Biochemist: A tryptophan sits just ahead of the paired cysteines in our target, a thioredoxin family protein from Acinetobacter. The binder is a nanobody, and both chains are numbered sequentially, with no antibody scheme.

The target: MSEITVLTLDNFSSAIRGEDHLDEQIAIIFFSASWCQPCKNMKLVFQKAVENMSGSKVNFGIVDIAQSPNLAQQYGIKSVPSIAIFKASELVKVIAGETTFSHLMDEFKQVFNEVR

The starting nanobody: QVQLQESGGGLVQPGGSLRLSCAASGSIGRIAVMGWYRQTPGNQRELVATISSGGGTDYADSLKGRFTISRENAENTVYLQMNSLKPEDTAIYYCKYYIYKTPGIILFYWGQGTQVTVSS

Folding the sequences together gives this model.
Amino acid sequence: MSEITVLTLDNFSSAIRGEDHLDEQIAIIFFSASWCQPCKNMKLVFQKAVENMSGSKVNFGIVDIAQSPNLAQQYGIKSVPSIAIFKASELVKVIAGETTFSHLMDEFKQVFNEVR
Amino acid sequence: QVQLQESGGGLVQPGGSLRLSCAASGSIGRIAVMGWYRQTPGNQRELVATISSGGGTDYADSLKGRFTISRENAENTVYLQMNSLKPEDTAIYYCKYYIYKTPGIILFYWGQGTQVTVSS
């Protein structure tokens, strides 16, 4: 069962790099704020999408931009909600704004297939 | 585009007070949250305080009771009243606004920072 890890500056680099140093480690990080209503809506969509990716070797994380503002700035994340997708520690896509479960699953599947 | 400018920083003796303000200009949409952060050399920016459009406030635990955030809705301005200042409060203070682009997207903007120095 995939888990969503709460990320701060202390553990972010490990999450996007992976513990086994996989050449194609994928990390999908939800940038959010607790007071942000569209983020609350998107969190439910994100959680459902993560559950449907059960068994994948993807690292899933969440960042609270109020508590970790430097992470958003470091990676050029300029809005919430945002989902940032990393491949081999490199940011390859940002999905900005609230979106549907179906669209999000399509984006995740595209990233997984592009590992080939 | 939104531009933020802090003011009110400077040099003050321990035990003194300063009031920071941050004004927004440009195409200001609906503001969700305004806040203050600070940064000391060699460290990451840390939260000082936030205030929502409804007036709800949140403070870093270590600063509670000494600092007060407030807002002026008519001018899209946020203030930070800093009392009983200590040398440890020496930092660059940044304002940060969170502004709706659409109902589903909130953008964040940082100010340029203002230096606060507390020394005798």

How do they meet?

Structural biologist: That tryptophan, W35, touches the binder's V33, Y98 and I106. The binder's CDR3 loop runs along target residues 77 to 80, while its framework reaches the target's P69 and N70. Every structure and outcome here is a computer prediction, with nothing measured. Each mutant is compared with the template, meaning the best design so far.

Biochemist: What does I105L do in CDR3?

Structural biologist: It is predicted to strengthen binding. Isoleucine touches the target's G97, and leucine reaches A96 too, perhaps because it branches farther from the backbone. In the framework, R45 gains a backbone hydrogen bond to the target's N70, while W110 leaves the target's P69. This mutant becomes the template.

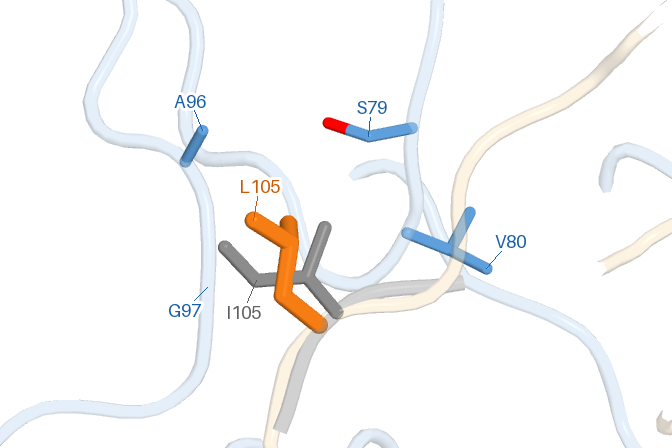
I105L, with the old side chain gray, the new one orange, and target residues S79, V80, A96 and G97 blue. Throughout, dashed lines are the polar contacts of just the one model drawn; the discussion ignores those that don't recur across predictions.

Biochemist: And L105R, putting a charge there?

Structural biologist: The modelled interaction gets weaker. Arginine keeps the target's G97 and hydrogen bonds to its S79, but gives up A96. Contacts gained elsewhere don't compensate, so I infer that this patch prefers a nonpolar group. Leucine stays.

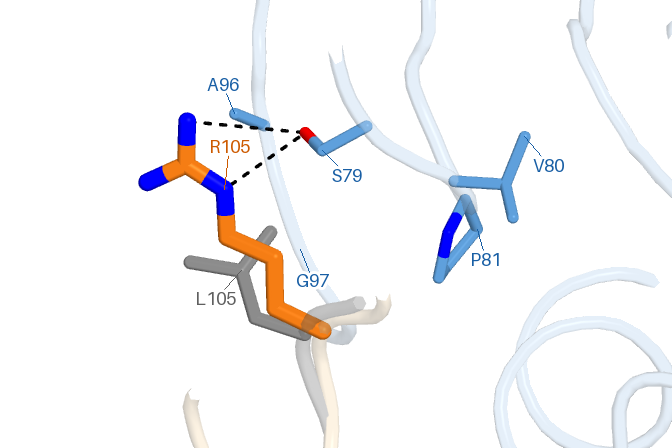
L105R beside the target's S79, A96 and G97.

Biochemist: What about Y98V, near the base of CDR3?

Structural biologist: The calculation strongly disfavors it. Tyrosine lies against the target's W35 and I65, whereas the valine mutant has no reliable docked position. Valine is hydrophobic too, but probably too short to span those two residues.

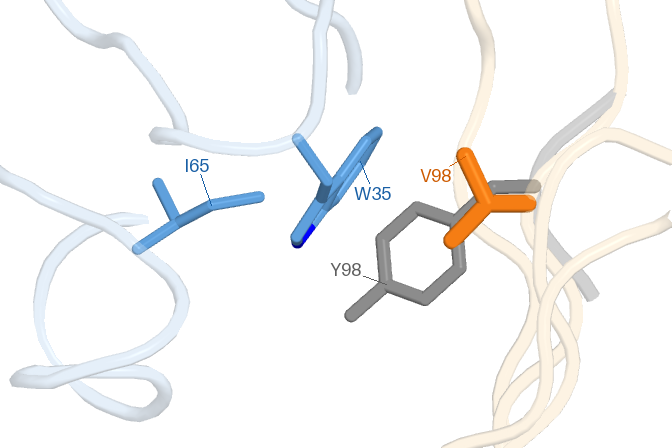
Y98V with the target's W35 and I65.

Biochemist: Suppose the side chain at 105 shrinks, with L105A?

Structural biologist: That is predicted to weaken binding greatly, and the model can no longer place the nanobody with confidence. A lone methyl group presumably cannot cover the target's A96 and G97 as leucine does.

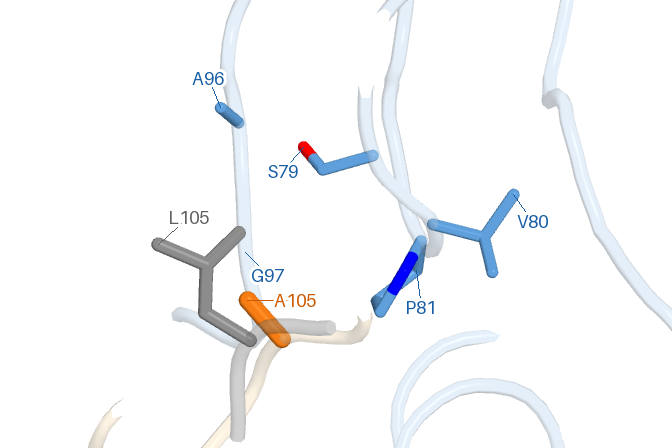
L105A near the target's S79, A96 and G97.

Biochemist: How does F108R fare, farther along the loop?

Structural biologist: The modelled interaction gets much weaker. Phenylalanine nestles among the target's I65, K78, S79 and V80, with a backbone hydrogen bond to K78. Arginine yields no trustworthy complex. It would bring a positive charge into a partly greasy recess beside a lysine, which may explain the loss.

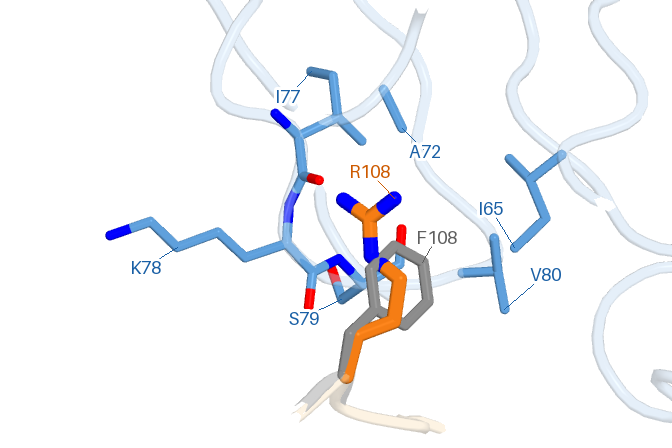
F108R laid onto the template's pose, among the target's I65, K78, S79 and V80.

Biochemist: And the same residue two places earlier, I106R?

Structural biologist: It is heavily disfavored by the calculation, with no dependable binding arrangement. Isoleucine fits against the target's W35, C36, P38 and V80, and its backbone pairs with that of V80. This largely nonpolar spot seems ill suited to a long, charged side chain.

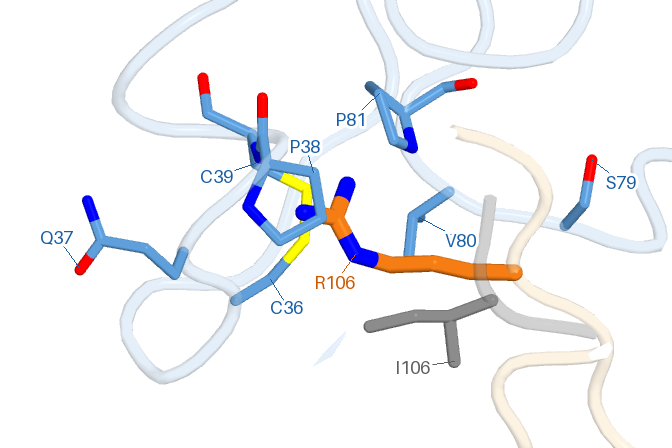
I106R superimposed on the template's pose, near the target's C36, P38 and V80.

Biochemist: What happens with P103F, also in CDR3?

Structural biologist: Predicted binding weakens sharply. Proline only grazes the target's P38, and phenylalanine only grazes its E98, so the contacts don't explain it. Proline restricts the backbone and may help hold the loop in shape.

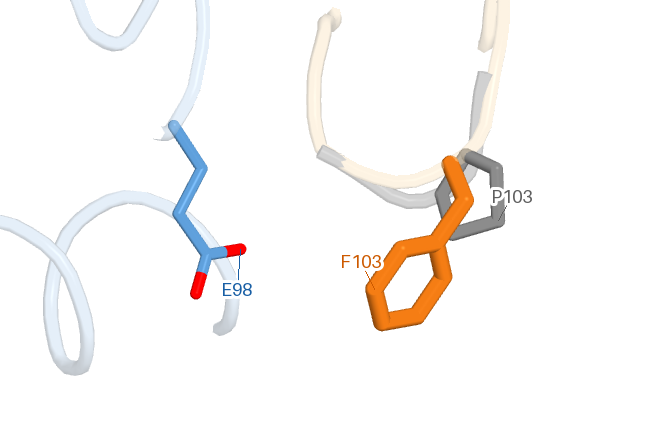
P103F near the target's E98.

Biochemist: What about introducing a proline, with Y98P?

Structural biologist: The calculation disfavors that by a wide margin, and where the nanobody sits becomes uncertain. The ring that meets the target's W35 and I65 is gone, as with valine. Proline also lacks a backbone NH, so it could disturb the strand leading into CDR3.

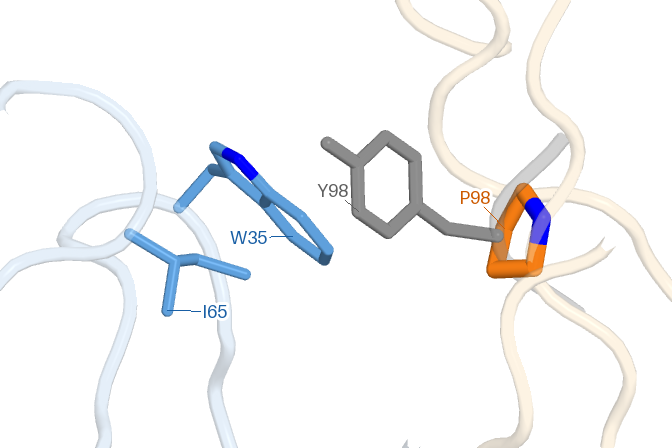
Y98P placed on the template's pose, beside the target's W35 and I65.

Biochemist: How about an aromatic ring at 105, L105Y?

Structural biologist: The modelled interaction becomes far weaker, and no convincing complex emerges. Leucine's place against the target's A96 and G97 may not accommodate a broad, rigid ring. Since alanine also does poorly, the site appears to need an intermediate size.

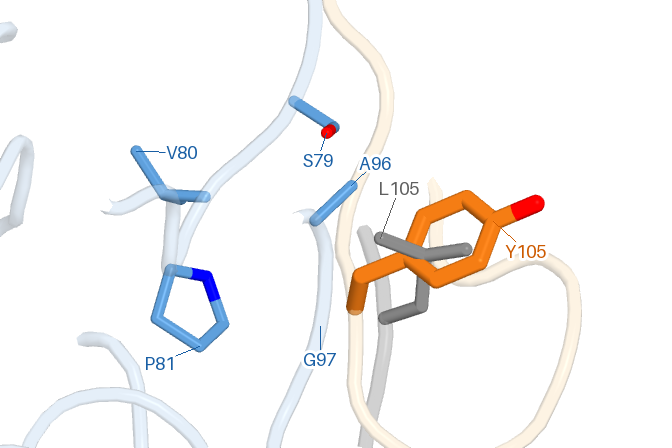
L105Y alongside the target's S79, A96 and G97.

Biochemist: What does G104R do next door?

Structural biologist: Predicted binding is essentially unchanged. Glycine makes a backbone hydrogen bond with the target's E98, and arginine preserves it while resting its side chain against that glutamate. Meanwhile the binder's Y100 loses touch with the target's P38. The opposite charges bring no evident net gain, and the template keeps glycine.

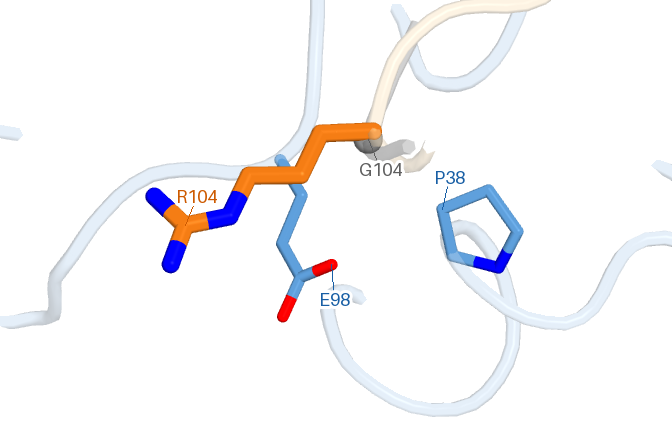
G104R with the target's P38 and E98.

Biochemist: And L107M, in the same stretch of CDR3?

Structural biologist: It is favored by the calculation. Leucine hardly reaches the target's K78 and S79, but methionine settles against K78. Its flexible, unbranched side chain can plausibly lie along the hydrocarbon part of the lysine. M107 joins L105 in the template.

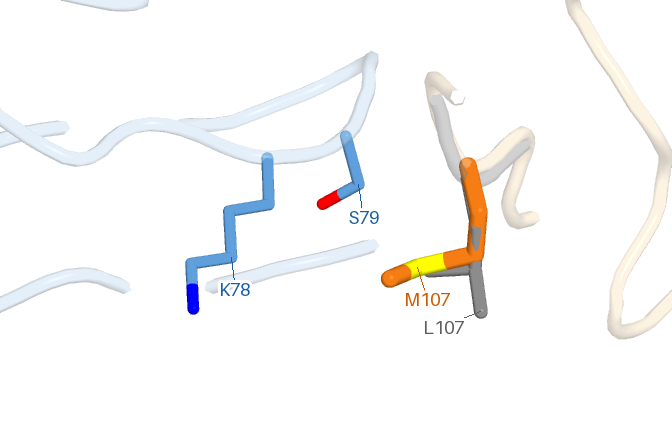
L107M next to the target's K78 and S79.

Biochemist: What if the binder carries an acid at 98, with Y98E?

Structural biologist: That is predicted to weaken binding. Glutamate still touches the target's W35 but misses I65. In the framework, W110 gains a hydrogen bond to the target's Q73, and Q44 loses one to N70. Together with valine and proline, this suggests that tyrosine's value lies in covering both W35 and I65.

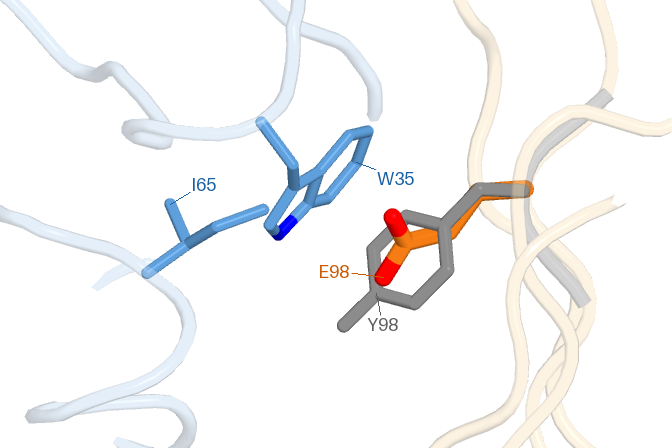
Y98E beside the target's W35 and I65.

Biochemist: What comes of enlarging the ring at 108, F108W?

Structural biologist: The modelled interaction gets stronger. Tryptophan retains the target's I65, K78, S79 and V80 and adds A72 and I77, apparently filling the recess more fully. The binder's Y37 gains a hydrogen bond to the backbone of the target's A66, and W110 returns to P69. Those gains seem to outweigh losing the backbone bonds from 108 to K78 and from R45 to N70, along with M107's contact with K78. The template takes W108.

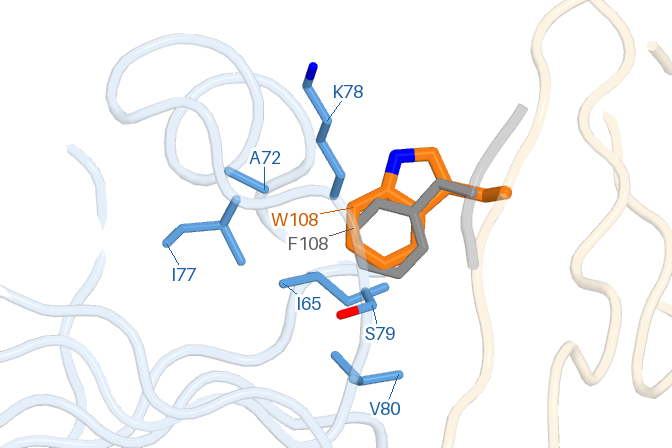
F108W among the target's I65, A72, I77, K78, S79 and V80.

Biochemist: Would position 106 take a histidine, I106H?

Structural biologist: Predicted binding weakens drastically, and the docking becomes unreliable. In this template, isoleucine sits against the target's C36, P38 and V80. A flat, polar ring is probably a poor match for that surface, echoing the arginine result.

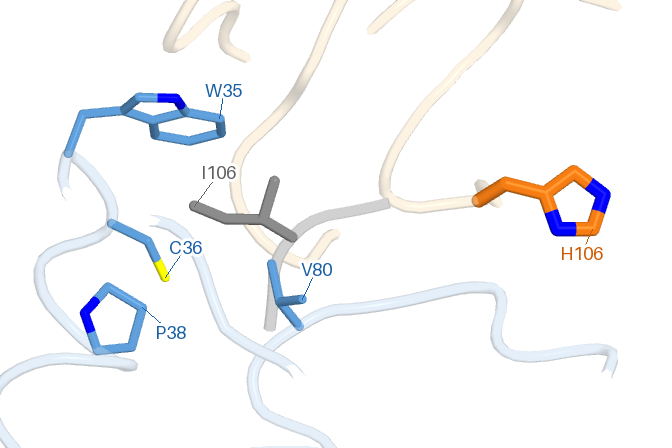
I106H overlaid on the template's pose, with the target's W35, C36, P38 and V80.

Biochemist: And isoleucine's isomer there, I106L?

Structural biologist: The calculation disfavors it, though less severely. Leucine keeps the target's C36 and V80, including the backbone bond, but trades P38 for W35. The binder's G104 also loses its bond to the target's E98, and L105 comes away from G97. So shape seems to matter as well as hydrophobicity, with isoleucine helping to seat its neighbors.

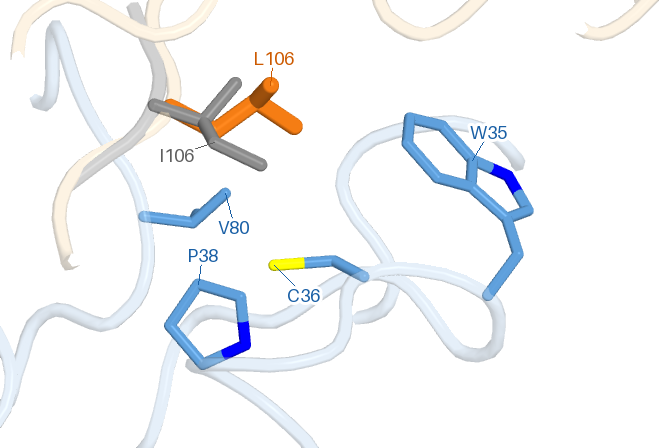
I106L against the target's W35, C36, P38 and V80.

Biochemist: Over in CDR1, what about V33N?

Structural biologist: The modelled interaction stays about the same. Asparagine touches the target's W35 just as valine does, and the binder's A32 now meets it too. This contact evidently tolerates a small polar group, but the template retains valine.

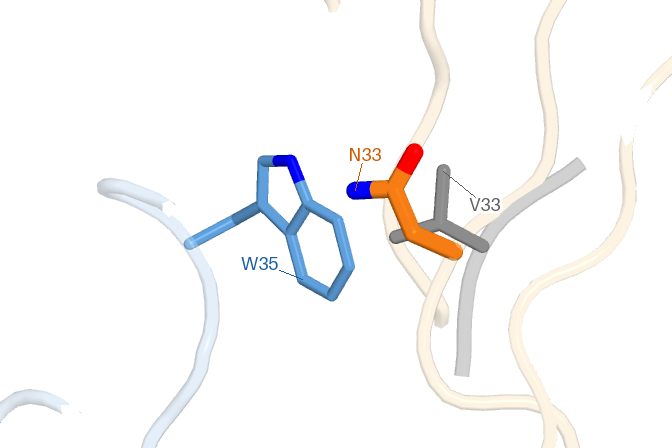
V33N beside the target's W35.

Biochemist: How does an aliphatic side chain do at 108, W108I?

Structural biologist: It is predicted to weaken binding. Isoleucine holds the target's I65, K78 and S79 and restores the backbone bond to K78, but loses A72, I77 and V80. The binder's Y37 also lets go of the target's A66. New hydrogen bonds from the binder's R45 don't make up the difference, suggesting that filling the recess counts for more.

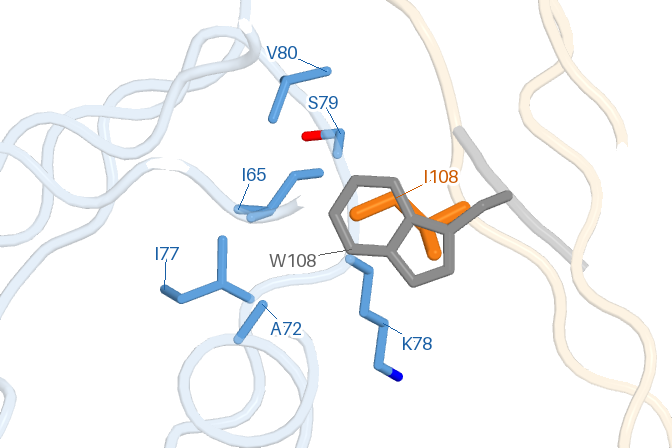
W108I with the target's I65, A72, I77, K78, S79 and V80.

Biochemist: What happens on reverting with L105I in the current template?

Structural biologist: The calculation finds little to choose between them. Leucine now touches the target's S79, A96 and G97, and isoleucine only G97, so the contacts don't account for the tie. Leucine's earlier advantage may depend on the surrounding residues, which have since changed. It remains in the template.

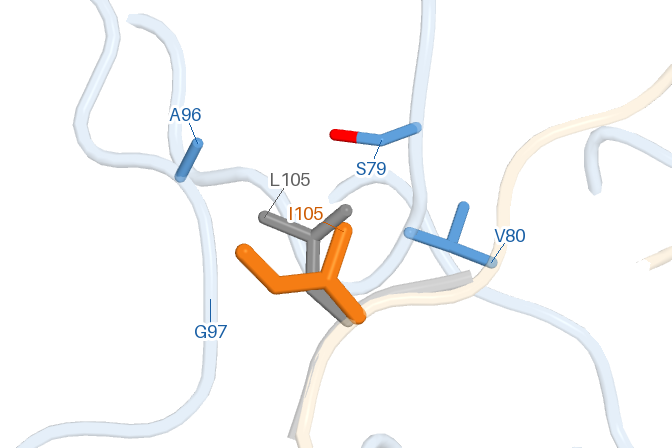
L105I near the target's S79, A96 and G97.

Biochemist: And a negative charge at 108, W108E?

Structural biologist: The modelled interaction weakens. Of tryptophan's partners, glutamate keeps only the target's K78, to which it also makes a backbone hydrogen bond. The binder's Y37 loses the target's A66 and P69, and Q44 stops packing against N70. The nearby lysine may make an acid more bearable than arginine, but an acid is no substitute for the ring.

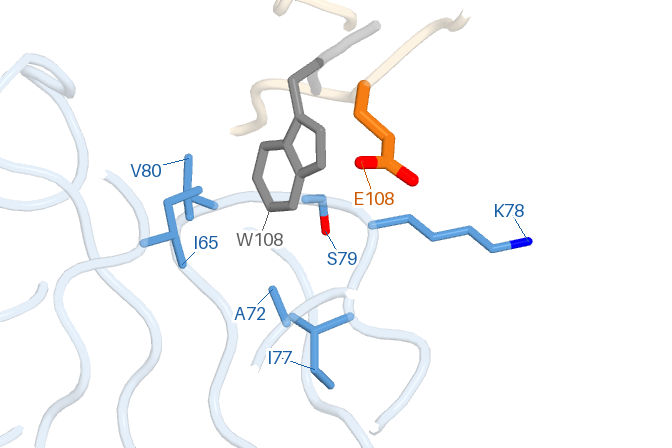
W108E amid the target's I65, A72, I77, K78, S79 and V80.

Biochemist: Which design comes out best overall?

Structural biologist: The one carrying I105L, L107M and F108W. It is predicted to bind far more strongly than the starting nanobody, with a confidently modelled interface.

Its sequence: QVQLQESGGGLVQPGGSLRLSCAASGSIGRIAVMGWYRQTPGNQRELVATISSGGGTDYADSLKGRFTISRENAENTVYLQMNSLKPEDTAIYYCKYYIYKTPGLIMWYWGQGTQVTVSS

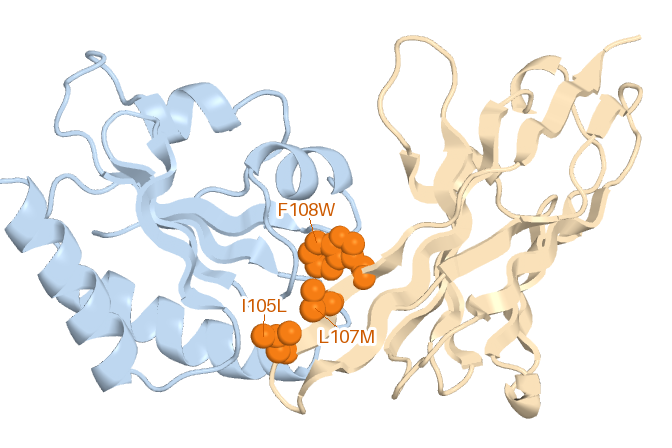
The whole final complex, with the target pale blue, the binder pale orange and the side chains that differ from the start as orange spheres.

Biochemist: So what does this target want from a binder?

Structural biologist: The predictions favor a CDR3 that pairs its backbone with the target's V80 and E98 and presents well-fitted hydrophobic side chains. They favor tyrosine at binder position 98 across W35 and I65, isoleucine at 106 against C36, P38 and V80, and a large aromatic at 108, preferably tryptophan, between I65, A72 and residues 77 to 80.

At binder position 105, leucine or isoleucine suits the patch around the target's G97. Methionine is preferred to leucine at 107, and proline is worth keeping at 103. The framework's Y37, Q44 and W110 add contacts around the target's P69 and N70, while binder positions 33 and 104 each tolerate the one polar change examined.

The calculations argue against the charged replacements at 98, 105, 106 and 108, against shrinking 98, 105 or 108, and against rings at 103, 105 or 106 in place of the present residues. An extra hydrogen bond does not appear to repay the loss of close nonpolar packing.